Q: The target is coenzyme PQQ synthesis protein D (PqqD) from Streptomyces.

Target sequence: MAAPHPFGPEAVPRRSMSARMRKFRGKLIVANGPHAVELDEIGTFVFKRVDGQATVQGIAEQLAAEYDVSVQVAAEDIGELLADLAGSGVVEATAP

Starting nanobody, numbered sequentially along the chain: EVQLVESGGGLVRAGGSLRLSCAASLRTFFRRFYTRGWFRQDPGKEREFVAAIRLSDGSTSYPDSVKGRFTISKDNARNAVYLQMNNLKPEDTAVYYCAVKIPRRGPSGPYRYWGQGTQVTVSS

The predicted pose of the binder on its target:
Amino acid sequence: MAAPHPFGPEAVPRRSMSARMRKFRGKLIVANGPHAVELDEIGTFVFKRVDGQATVQGIAEQLAAEYDVSVQVAAEDIGELLADLAGSGVVEATAP
Amino acid sequence: EVQLVESGGGLVRAGGSLRLSCAASLRTFFRRFYTRGWFRQDPGKEREFVAAIRLSDGSTSYPDSVKGRFTISKDNARNAVYLQMNNLKPEDTAVYYCAVKIPRRGPSGPYRYWGQGTQVTVSS
């Protein structure tokens, strides 16, 4: 079982008001102050859908439609990314 | 960036065995989305697919030329894949490359990341 975090399947992630984005060498870098995270192709796909409306499950369904993985694997990996971004102050969960 | 390092190549007599390893510096997230593959190439010829393993579910794929003799496996803790090659034949002599792709649905894209290769030589 992964470590507890607030981004289970029904969680609704949103971007922090203080988060900033920039592109560098074709990659998306998201930051809050000194804390920056470089997102690869899949991380970028997920982050673009973090809008305070879509659930983790909903984003996972979109990801599994594009990539040959199960929705369950997608949701678990999305949750881990979002937990890390929340630790850096880039995203936060909203109550469903 | 994915970085791949092959090891375990060498000289072996026909009928022998070798185990190749490929360590990868996969990104922290979405590691299970990758497919890891092995290819081989003789000088002047196109690369030949040898084996693949999908990290999300462990499913494997082999061409007929190596089925039953070669086995691909993974070690998620070490971010490594292995190719066990048994009953080696002189025609298995080649440079072996490990490779990685992200399998999109529909028409699959090519393997995007490649190692530098390791030589396998099978003597009669």
């Amino acid at each position: 079982m992964a470590a507890p975090h607030p981004f289970g399947p029904e969680a609704v992630p949103r971007r922090s008001m203080s988060a900033r984005m920039r592109k560098f060498r074709g990659k998306l870098i998201v930051a809050n102050g000194p804390h920056a995270v470089e997102l690869d192709e899949i991380g970028t796909f997920v982050f673009k859908r973090v809008d305070g409306q879509a659930t983790v499950q909903g984003i996972a369904e979109q990801l599994a439609a594009e990539y040959d993985v199960s929705v369950q694997v997608a949701a678990e990996d999305i949750g881990e990314l979002l937990a890390d971004l929340a630790g850096s102050g880039v995203v936060e969960a909203t109550a469903p | 960036e994915v970085q791949l390092v092959e090891s375990g190549g060498g000289l072996v007599r026909a009928g022998g065995s070798l185990r190749l390893s490929c360590a990868a510096s996969l990104r922290t997230f979405f590691r299970r989305f990758y497919t890891r593959g092995w290819f081989r190439q003789d000088p002047g010829k196109e690369r030949e697919f040898v084996a693949a393993i999908r990290l999300s579910d462990g499913s494997t794929s082999y061409p007929d030329s190596v089925k039953g003799r070669f086995t691909i496996s993974k070690d998620n803790a070490r971010n490594a894949v292995y190719l066990q090659m048994n009953n080696l034949k002189p025609e298995d002599t080649a440079v072996y490359y490990c490779a990685v792709k992200i399998p999109r649905r529909g028409p699959s894209g090519p393997y995007r990341y490649w190692g530098q290769g390791t030589q396998v030589t099978v003597s009669s």

A: All the structures and outcomes here are computed predictions, and none has been measured in an experiment.

Q: The first step changes the nanobody's Phe33 to Leu. This CDR1 ring packs against the target's Ile42, Leu63, Tyr67, Val69, Ala74 and Asp77. What happens?

A: The substitution is predicted to be deleterious, so the starting design remains the reference, the best design so far. The variant has no reliable pose. Leucine is hydrophobic too, but probably too small to fill this largely nonpolar pocket.

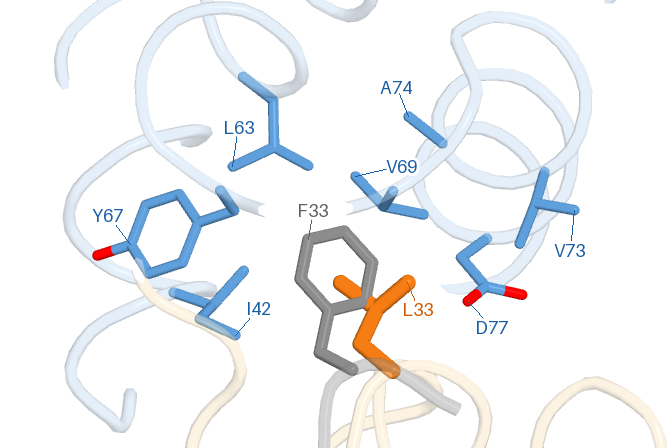
Phe33 to Leu near the target's Ile42, Leu63 and Tyr67, with the old side chain in gray, the new one in orange and target residues in blue. Here and below, any dashes link polar atoms that lie close in one sampled model; only those that persist from model to model count as bonds in the text.

Q: Phe29, also in CDR1, lies against the target's Glu80, Leu81 and Asp84. What does Phe29 to Val do?

A: Predicted binding is reduced, and the phenylalanine stays. The complex cannot be modelled with confidence. A short, branched valine may not reach across this stretch of target helix.

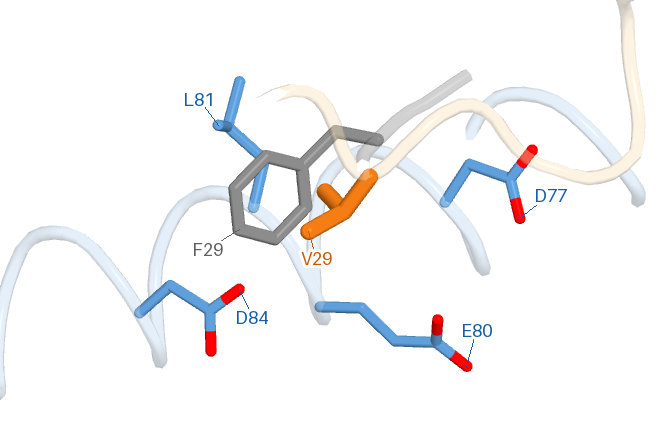
Phe29 to Val beside the target's Glu80, Leu81 and Asp84.

Q: And Phe29 to Met, against those same target residues?

A: The modelled interaction gets weaker, leaving the reference as it is. Again the pose is uncertain. Methionine has more reach than valine, so the flat, rigid face of the ring may matter as well as its length.

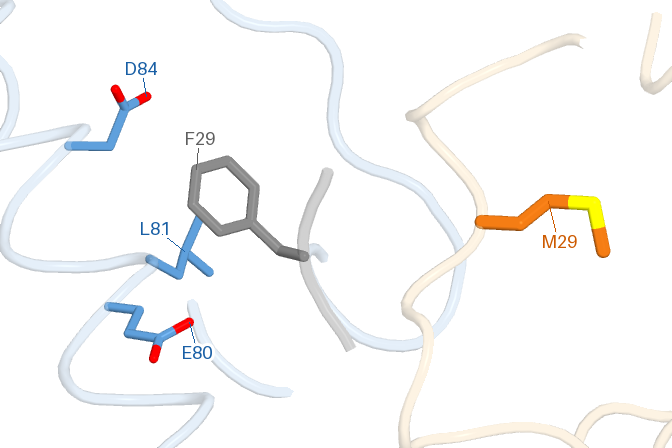
Phe29 to Met, with the variant laid onto the earlier design's pose near the target's Glu80, Leu81 and Asp84.

Q: In CDR2, Arg54 forms a salt bridge with the target's Asp68. How does Arg54 to Tyr fare?

A: It is predicted to be damaging and is dropped. No dependable pose emerges. Tyrosine removes the charge and introduces a stiff ring, and this step alone cannot say which matters.

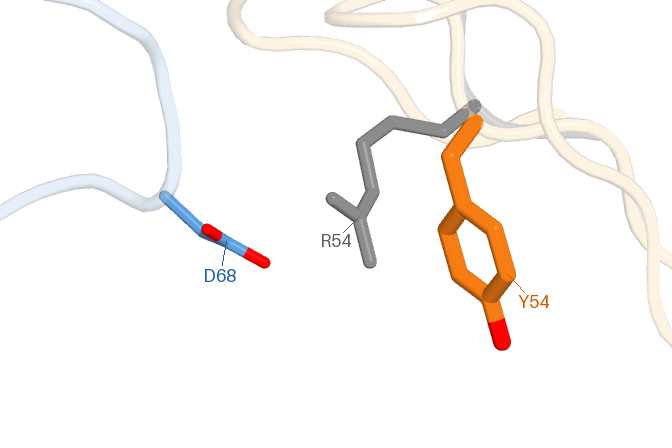
Arg54 to Tyr, with the variant superimposed on the earlier design's pose beside the target's Asp68.

Q: Pro103 in CDR3 makes a backbone-to-backbone hydrogen bond with the target's Asp68. What about Pro103 to Lys?

A: This is predicted to boost binding, and the variant becomes the reference. Lys103 keeps the backbone bond and also packs against Asp68, although the nanobody's Arg104 loses a hydrogen bond to the target's Tyr67. No salt bridge appears at Lys103, so the gain may come from the added packing or from freeing the backbone of proline's constraint.

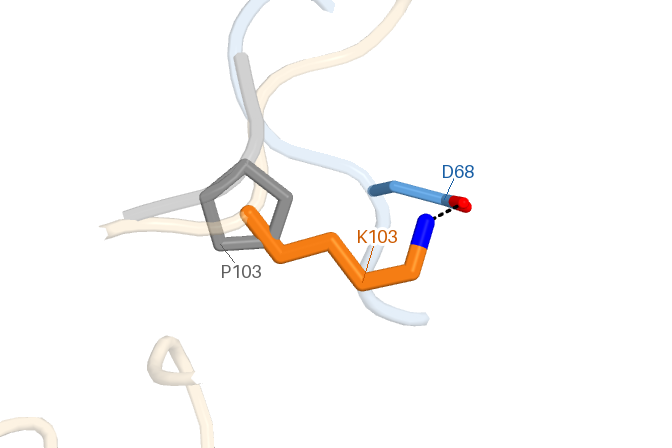
Pro103 to Lys next to the target's Asp68.

Q: Next come Phe29 to Ile, Ile102 to Tyr and Arg105 to Met together. Phe29 rests on the target's Glu80, Leu81 and Asp84, and Ile102 on its Tyr67. Arg105 lies along the target's Glu66 to Asp68, pairs with Asp68's charge and hydrogen-bonds to the backbone of Ala64, Glu66, Tyr67 and Val69. What is the result?

A: Predicted binding is greatly reduced, and none is kept. Ile29 no longer reaches Asp84, Tyr102 adds packing and a hydrogen bond with Glu41, and Met105 has no lasting contact. Elsewhere in the nanobody, Phe30 loses the target's Val46 and Ile78, while Lys103 trades its backbone bond for a salt bridge with Glu41. Losing the Arg105 network is a plausible cause, but the substitutions cannot be separated.

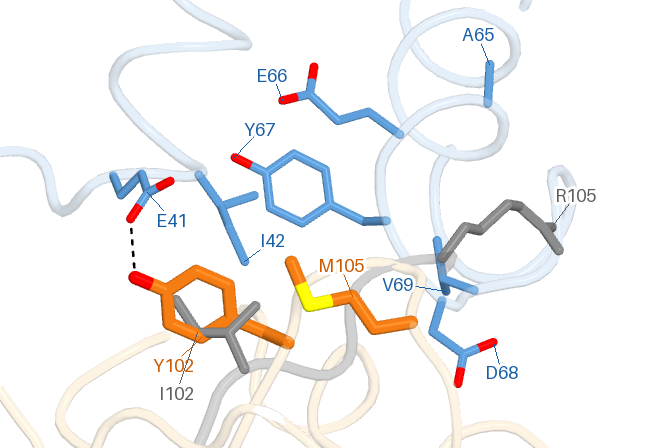
Arg105 to Met and Ile102 to Tyr near the target's Glu41, Glu66, Tyr67 and Asp68.

Q: What does Arg54 to Ser do, given that arginine's salt bridge with the target's Asp68?

A: It is predicted to be beneficial, and Ser54 joins Lys103 in the reference. The serine makes no steady contact, so the contacts do not explain the gain. The salt bridge appears dispensable, and since tyrosine fares worse, this position may simply suit a small side chain.

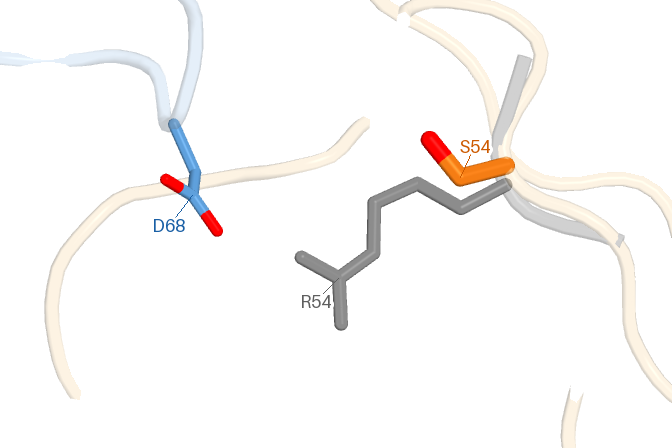
Arg54 to Ser near the target's Asp68.

Q: Now Phe30 to Tyr, Lys103 to Phe and Arg104 to Lys are combined. Phe30 in CDR1 sits among the target's Ile42, Gly43, Val46, Asp77, Ile78 and Leu81. Lys103 touches the target's Asp68 and bonds to its backbone, and Arg104 pairs with its Glu41 and leans on its Tyr67. How does that go?

A: The modelled interaction gets much weaker, and the set is discarded. The variant has no trustworthy pose. A hydroxyl in Phe30's nonpolar pocket could be costly, but either CDR3 substitution could contribute.

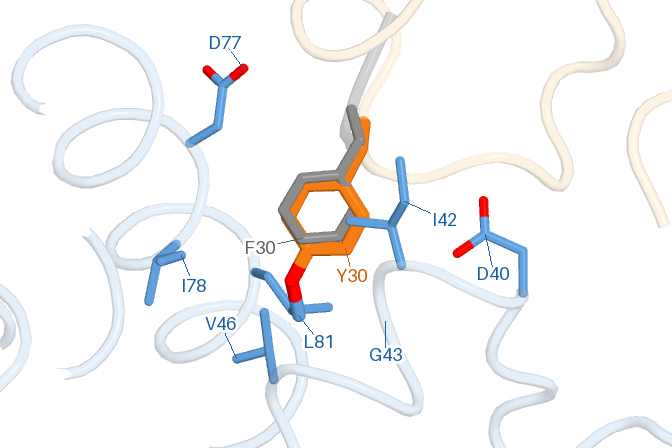
Phe30 to Tyr among the target's Ile42, Gly43, Val46, Ile78 and Leu81.

Q: In the reference, Thr28 of CDR1 hydrogen-bonds to the target's Asp40. What about Thr28 to Ser?

A: That is predicted to be neutral, and the reference keeps threonine. Serine makes the same hydrogen bond, suggesting that threonine's methyl group adds little.

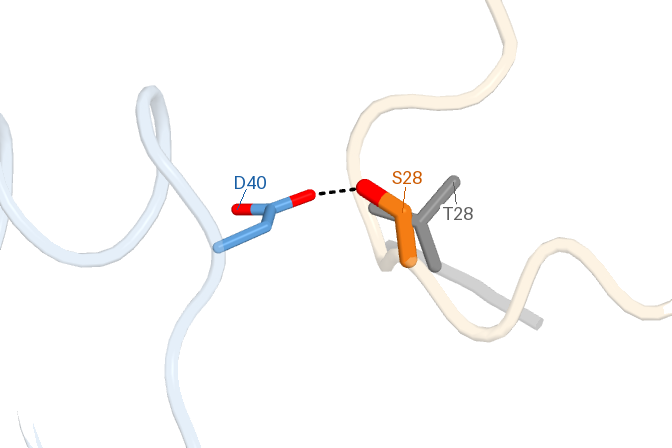
Thr28 to Ser beside the target's Asp40.

Q: What happens with Phe30 to Leu, in the pocket formed by the target's Ile42, Gly43, Val46, Asp77, Ile78 and Leu81?

A: It is predicted to diminish binding sharply, so Phe30 stays. Leucine still touches Ile42, Asp77 and Leu81 but misses Gly43, Val46 and Ile78, probably leaving the pocket underfilled. The nanobody's Thr28 also loses its bond to Asp40. New contacts, including a salt bridge from the nanobody's Arg27 to the target's Asp84, do not compensate.

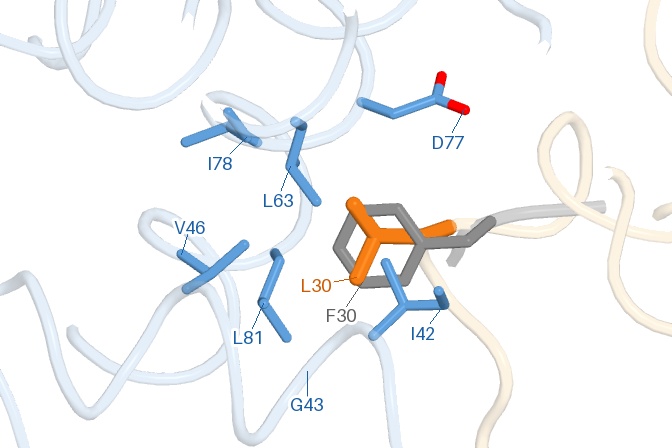
Phe30 to Leu among the target's Ile42, Val46, Ile78 and Leu81.

Q: Arg32 in CDR1 packs on the target's Val73 and forms salt bridges with its Glu76 and Asp77. How does Arg32 to Leu do?

A: It is predicted to be severely damaging and is not carried forward. Leucine retains the Val73 contact but cannot pair with the carboxylates, and a new hydrogen bond from the nanobody's Tyr34 to the target's Asp40 does not offset that. This acidic patch seems to need a positive partner.

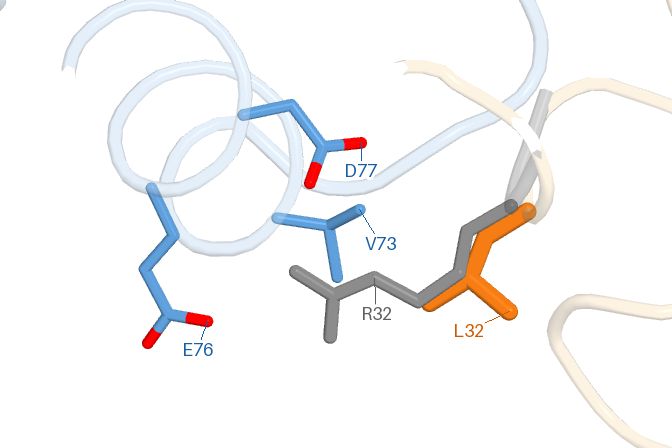
Arg32 to Leu facing the target's Val73, Glu76 and Asp77.

Q: Lys103 packs on the target's Asp68 and bonds to its backbone. What does Lys103 to Pro do, now that Ser54 is present?

A: Predicted binding is reduced by a wide margin, so lysine remains. Proline keeps the backbone-to-backbone bond but loses the other contacts with Asp68. The nanobody's Arg104 regains its bond to the target's Tyr67, while Arg105 loses one to the backbone of Val69. Proline may hold CDR3 in a less suitable shape.

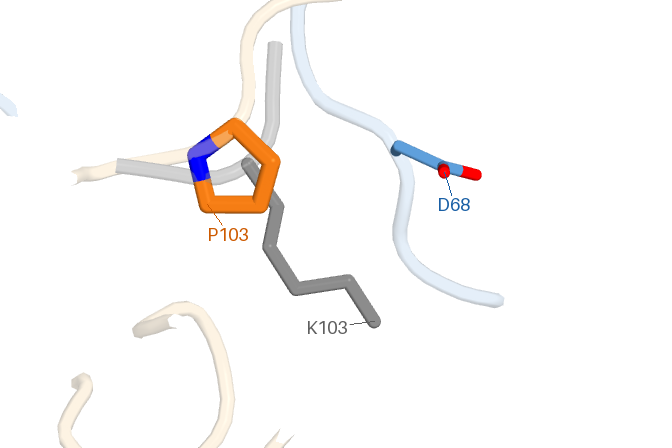
Lys103 to Pro next to the target's Asp68.

Q: The next step combines Ser56 to Ala in CDR2 with Lys103 to Ser and Ser108 to Ala in CDR3. Neither original serine has a steady target contact, while Lys103 engages the target's Asp68. What comes of it?

A: The combination is predicted to be advantageous and becomes the reference. Ala56 only grazes the target's Asp68 and Val69, Ser103 keeps just the backbone-to-backbone bond, and Ala108 has no regular contact. These contacts do not account for the gain, and no single substitution can take credit. Lysine's charge does seem unnecessary here.

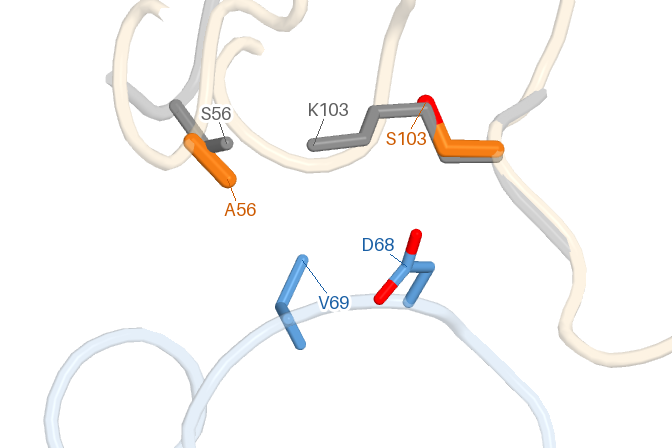
Lys103 to Ser and Ser56 to Ala near the target's Asp68 and Val69.

Q: What about Arg32 to Ile, Ser103 to His and Arg105 to Lys together? Arg32 meets the target's Val73, Glu76 and Asp77, and Ser103 bonds to the backbone of its Asp68. Arg105 has packing, backbone bonds and a salt bridge along the target's Ala64 to Val69.

A: They are predicted to be strongly deleterious, and the reference stands. No convincing pose is found. Isoleucine removes the charge at 32, as leucine does, and lysine lacks arginine's branched array of hydrogen-bond donors. Either could matter, as could the histidine.

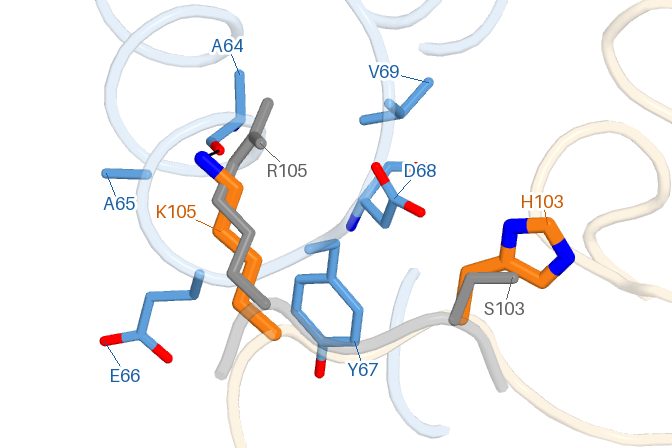
Arg105 to Lys and Ser103 to His beside the target's Ala64 to Val69.

Q: How does Phe30 to Asp fare, where the ring contacts the target's Ile42, Val46, Leu81 and their neighbours?

A: The modelled interaction gets far weaker, and the substitution is dropped. The pose is unreliable. Aspartate would put a small, negative side chain in a mostly hydrophobic pocket beside the target's Asp77, probably a poor match in both size and charge.

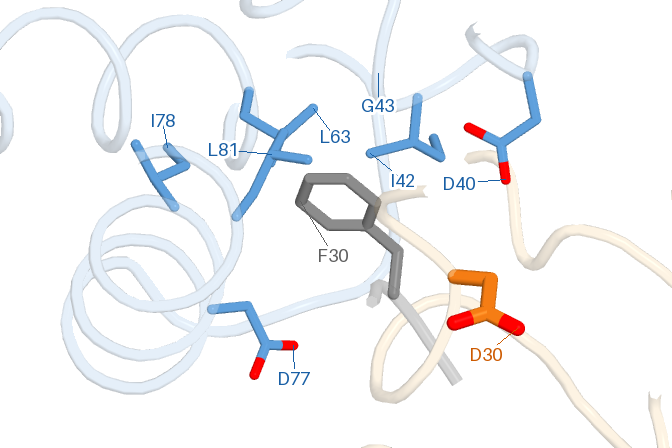
Phe30 to Asp near the target's Ile42, Asp77, Ile78 and Leu81.

Q: And Phe30 to Tyr on its own, in that same pocket?

A: It is predicted to diminish binding greatly, so the reference is unchanged. The variant cannot be placed confidently. The pocket may lack room or a bonding partner for the hydroxyl. This substitution could therefore be enough to explain the earlier combination containing it, though that does not clear the other substitutions.

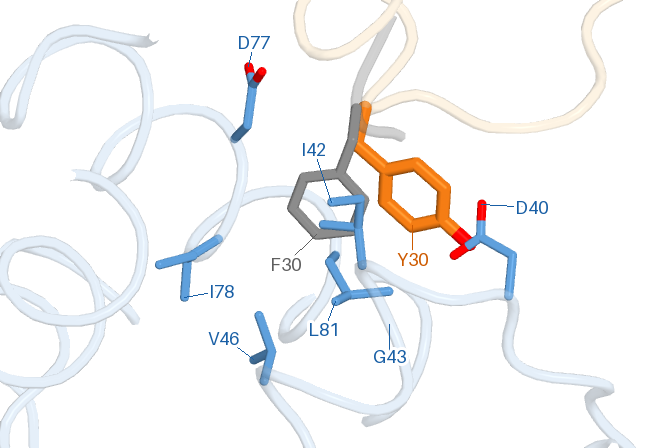
Phe30 to Tyr surrounded by the target's Ile42, Gly43, Val46, Ile78 and Leu81.

Q: Arg104 forms a salt bridge with the target's Glu41, and both packs on and hydrogen-bonds to its Tyr67. What does Arg104 to Ile do?

A: It is predicted to be tolerated, with no clear gain, so arginine stays. Isoleucine keeps only the packing on Tyr67. The polar contacts apparently add little, perhaps because water competes for them.

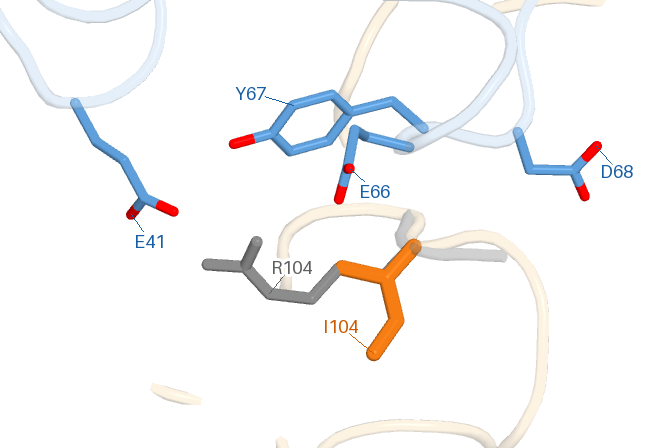
Arg104 to Ile near the target's Glu41 and Tyr67.

Q: What about Phe30 to His, replacing the ring held between the target's Ile42, Val46, Ile78 and Leu81?

A: Predicted binding is much reduced, and phenylalanine is retained. The position of the nanobody is again uncertain. Histidine is aromatic but smaller and more polar. Together with leucine, aspartate and tyrosine, it suggests that the pocket selects for both shape and nonpolar character.

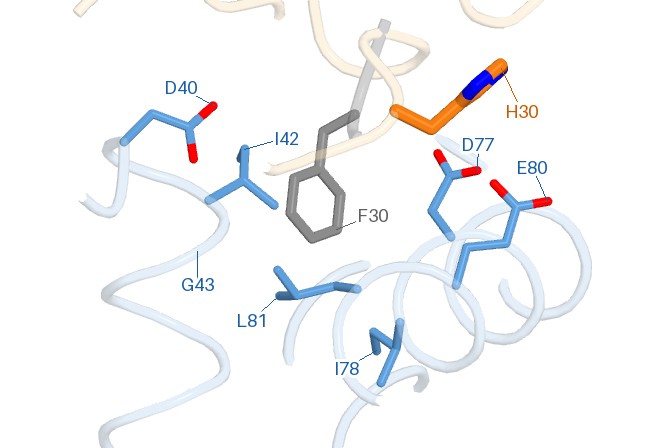
Phe30 to His near the target's Ile42, Gly43, Ile78 and Leu81.

Q: Ile102 in the reference rests on the target's Tyr67. How does Ile102 to Leu fare?

A: Predicted binding is essentially unchanged, and isoleucine is kept. Leucine touches Glu41 and Ile42 as well as Tyr67, but either hydrophobic shape seems to serve.

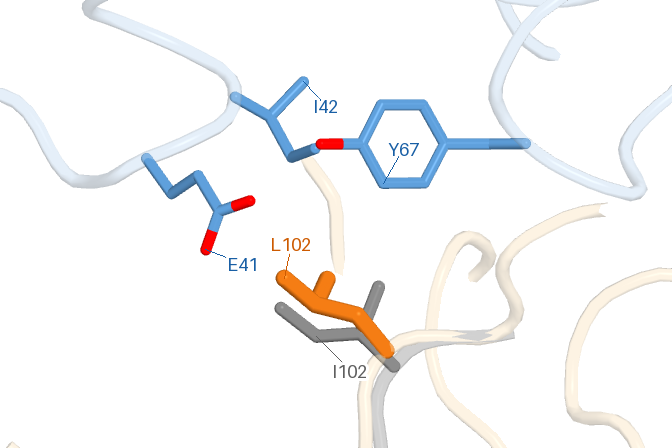
Ile102 to Leu beside the target's Glu41, Ile42 and Tyr67.

Q: Which design comes out best overall?

A: The one carrying Arg54 to Ser, Ser56 to Ala, Pro103 to Ser and Ser108 to Ala. Its interface is modelled confidently, and its predicted binding is greatly improved over the start.

Final sequence: EVQLVESGGGLVRAGGSLRLSCAASLRTFFRRFYTRGWFRQDPGKEREFVAAISLADGSTSYPDSVKGRFTISKDNARNAVYLQMNNLKPEDTAVYYCAVKISRRGPAGPYRYWGQGTQVTVSS

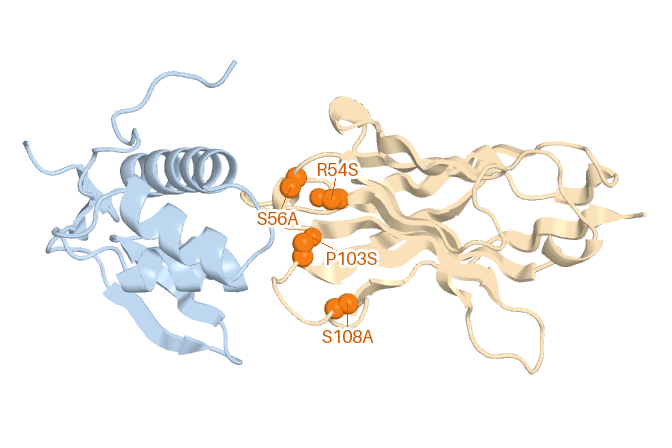
The whole final complex, with the target in pale blue, the nanobody in pale orange and side chains that differ from the start as orange spheres.

Q: What does this target want from a binder?

A: The predictions favor a CDR1 with phenylalanines at 29, 30 and 33 against the target's helices. Phe30 fills the pocket around Ile42, Val46, Ile78 and Leu81, Phe33 sits by Leu63 and Tyr67, and Phe29 covers Glu80, Leu81 and Asp84. They also favor Arg32 opposite the target's Glu76 and Asp77. In CDR3, Arg105 looks worth keeping for its network around the target's Asp68, though it is only ever changed alongside other residues.

There is more freedom elsewhere in the nanobody. Position 28 accepts threonine or serine, 102 isoleucine or leucine, and 104 arginine or isoleucine. Serine suits 54, and serine or lysine at 103 preserves the backbone bond to the target's Asp68. The predictions argue against shrinking the phenylalanines, adding polarity at 30, removing the charge at 32, and placing tyrosine at 54 or proline at 103.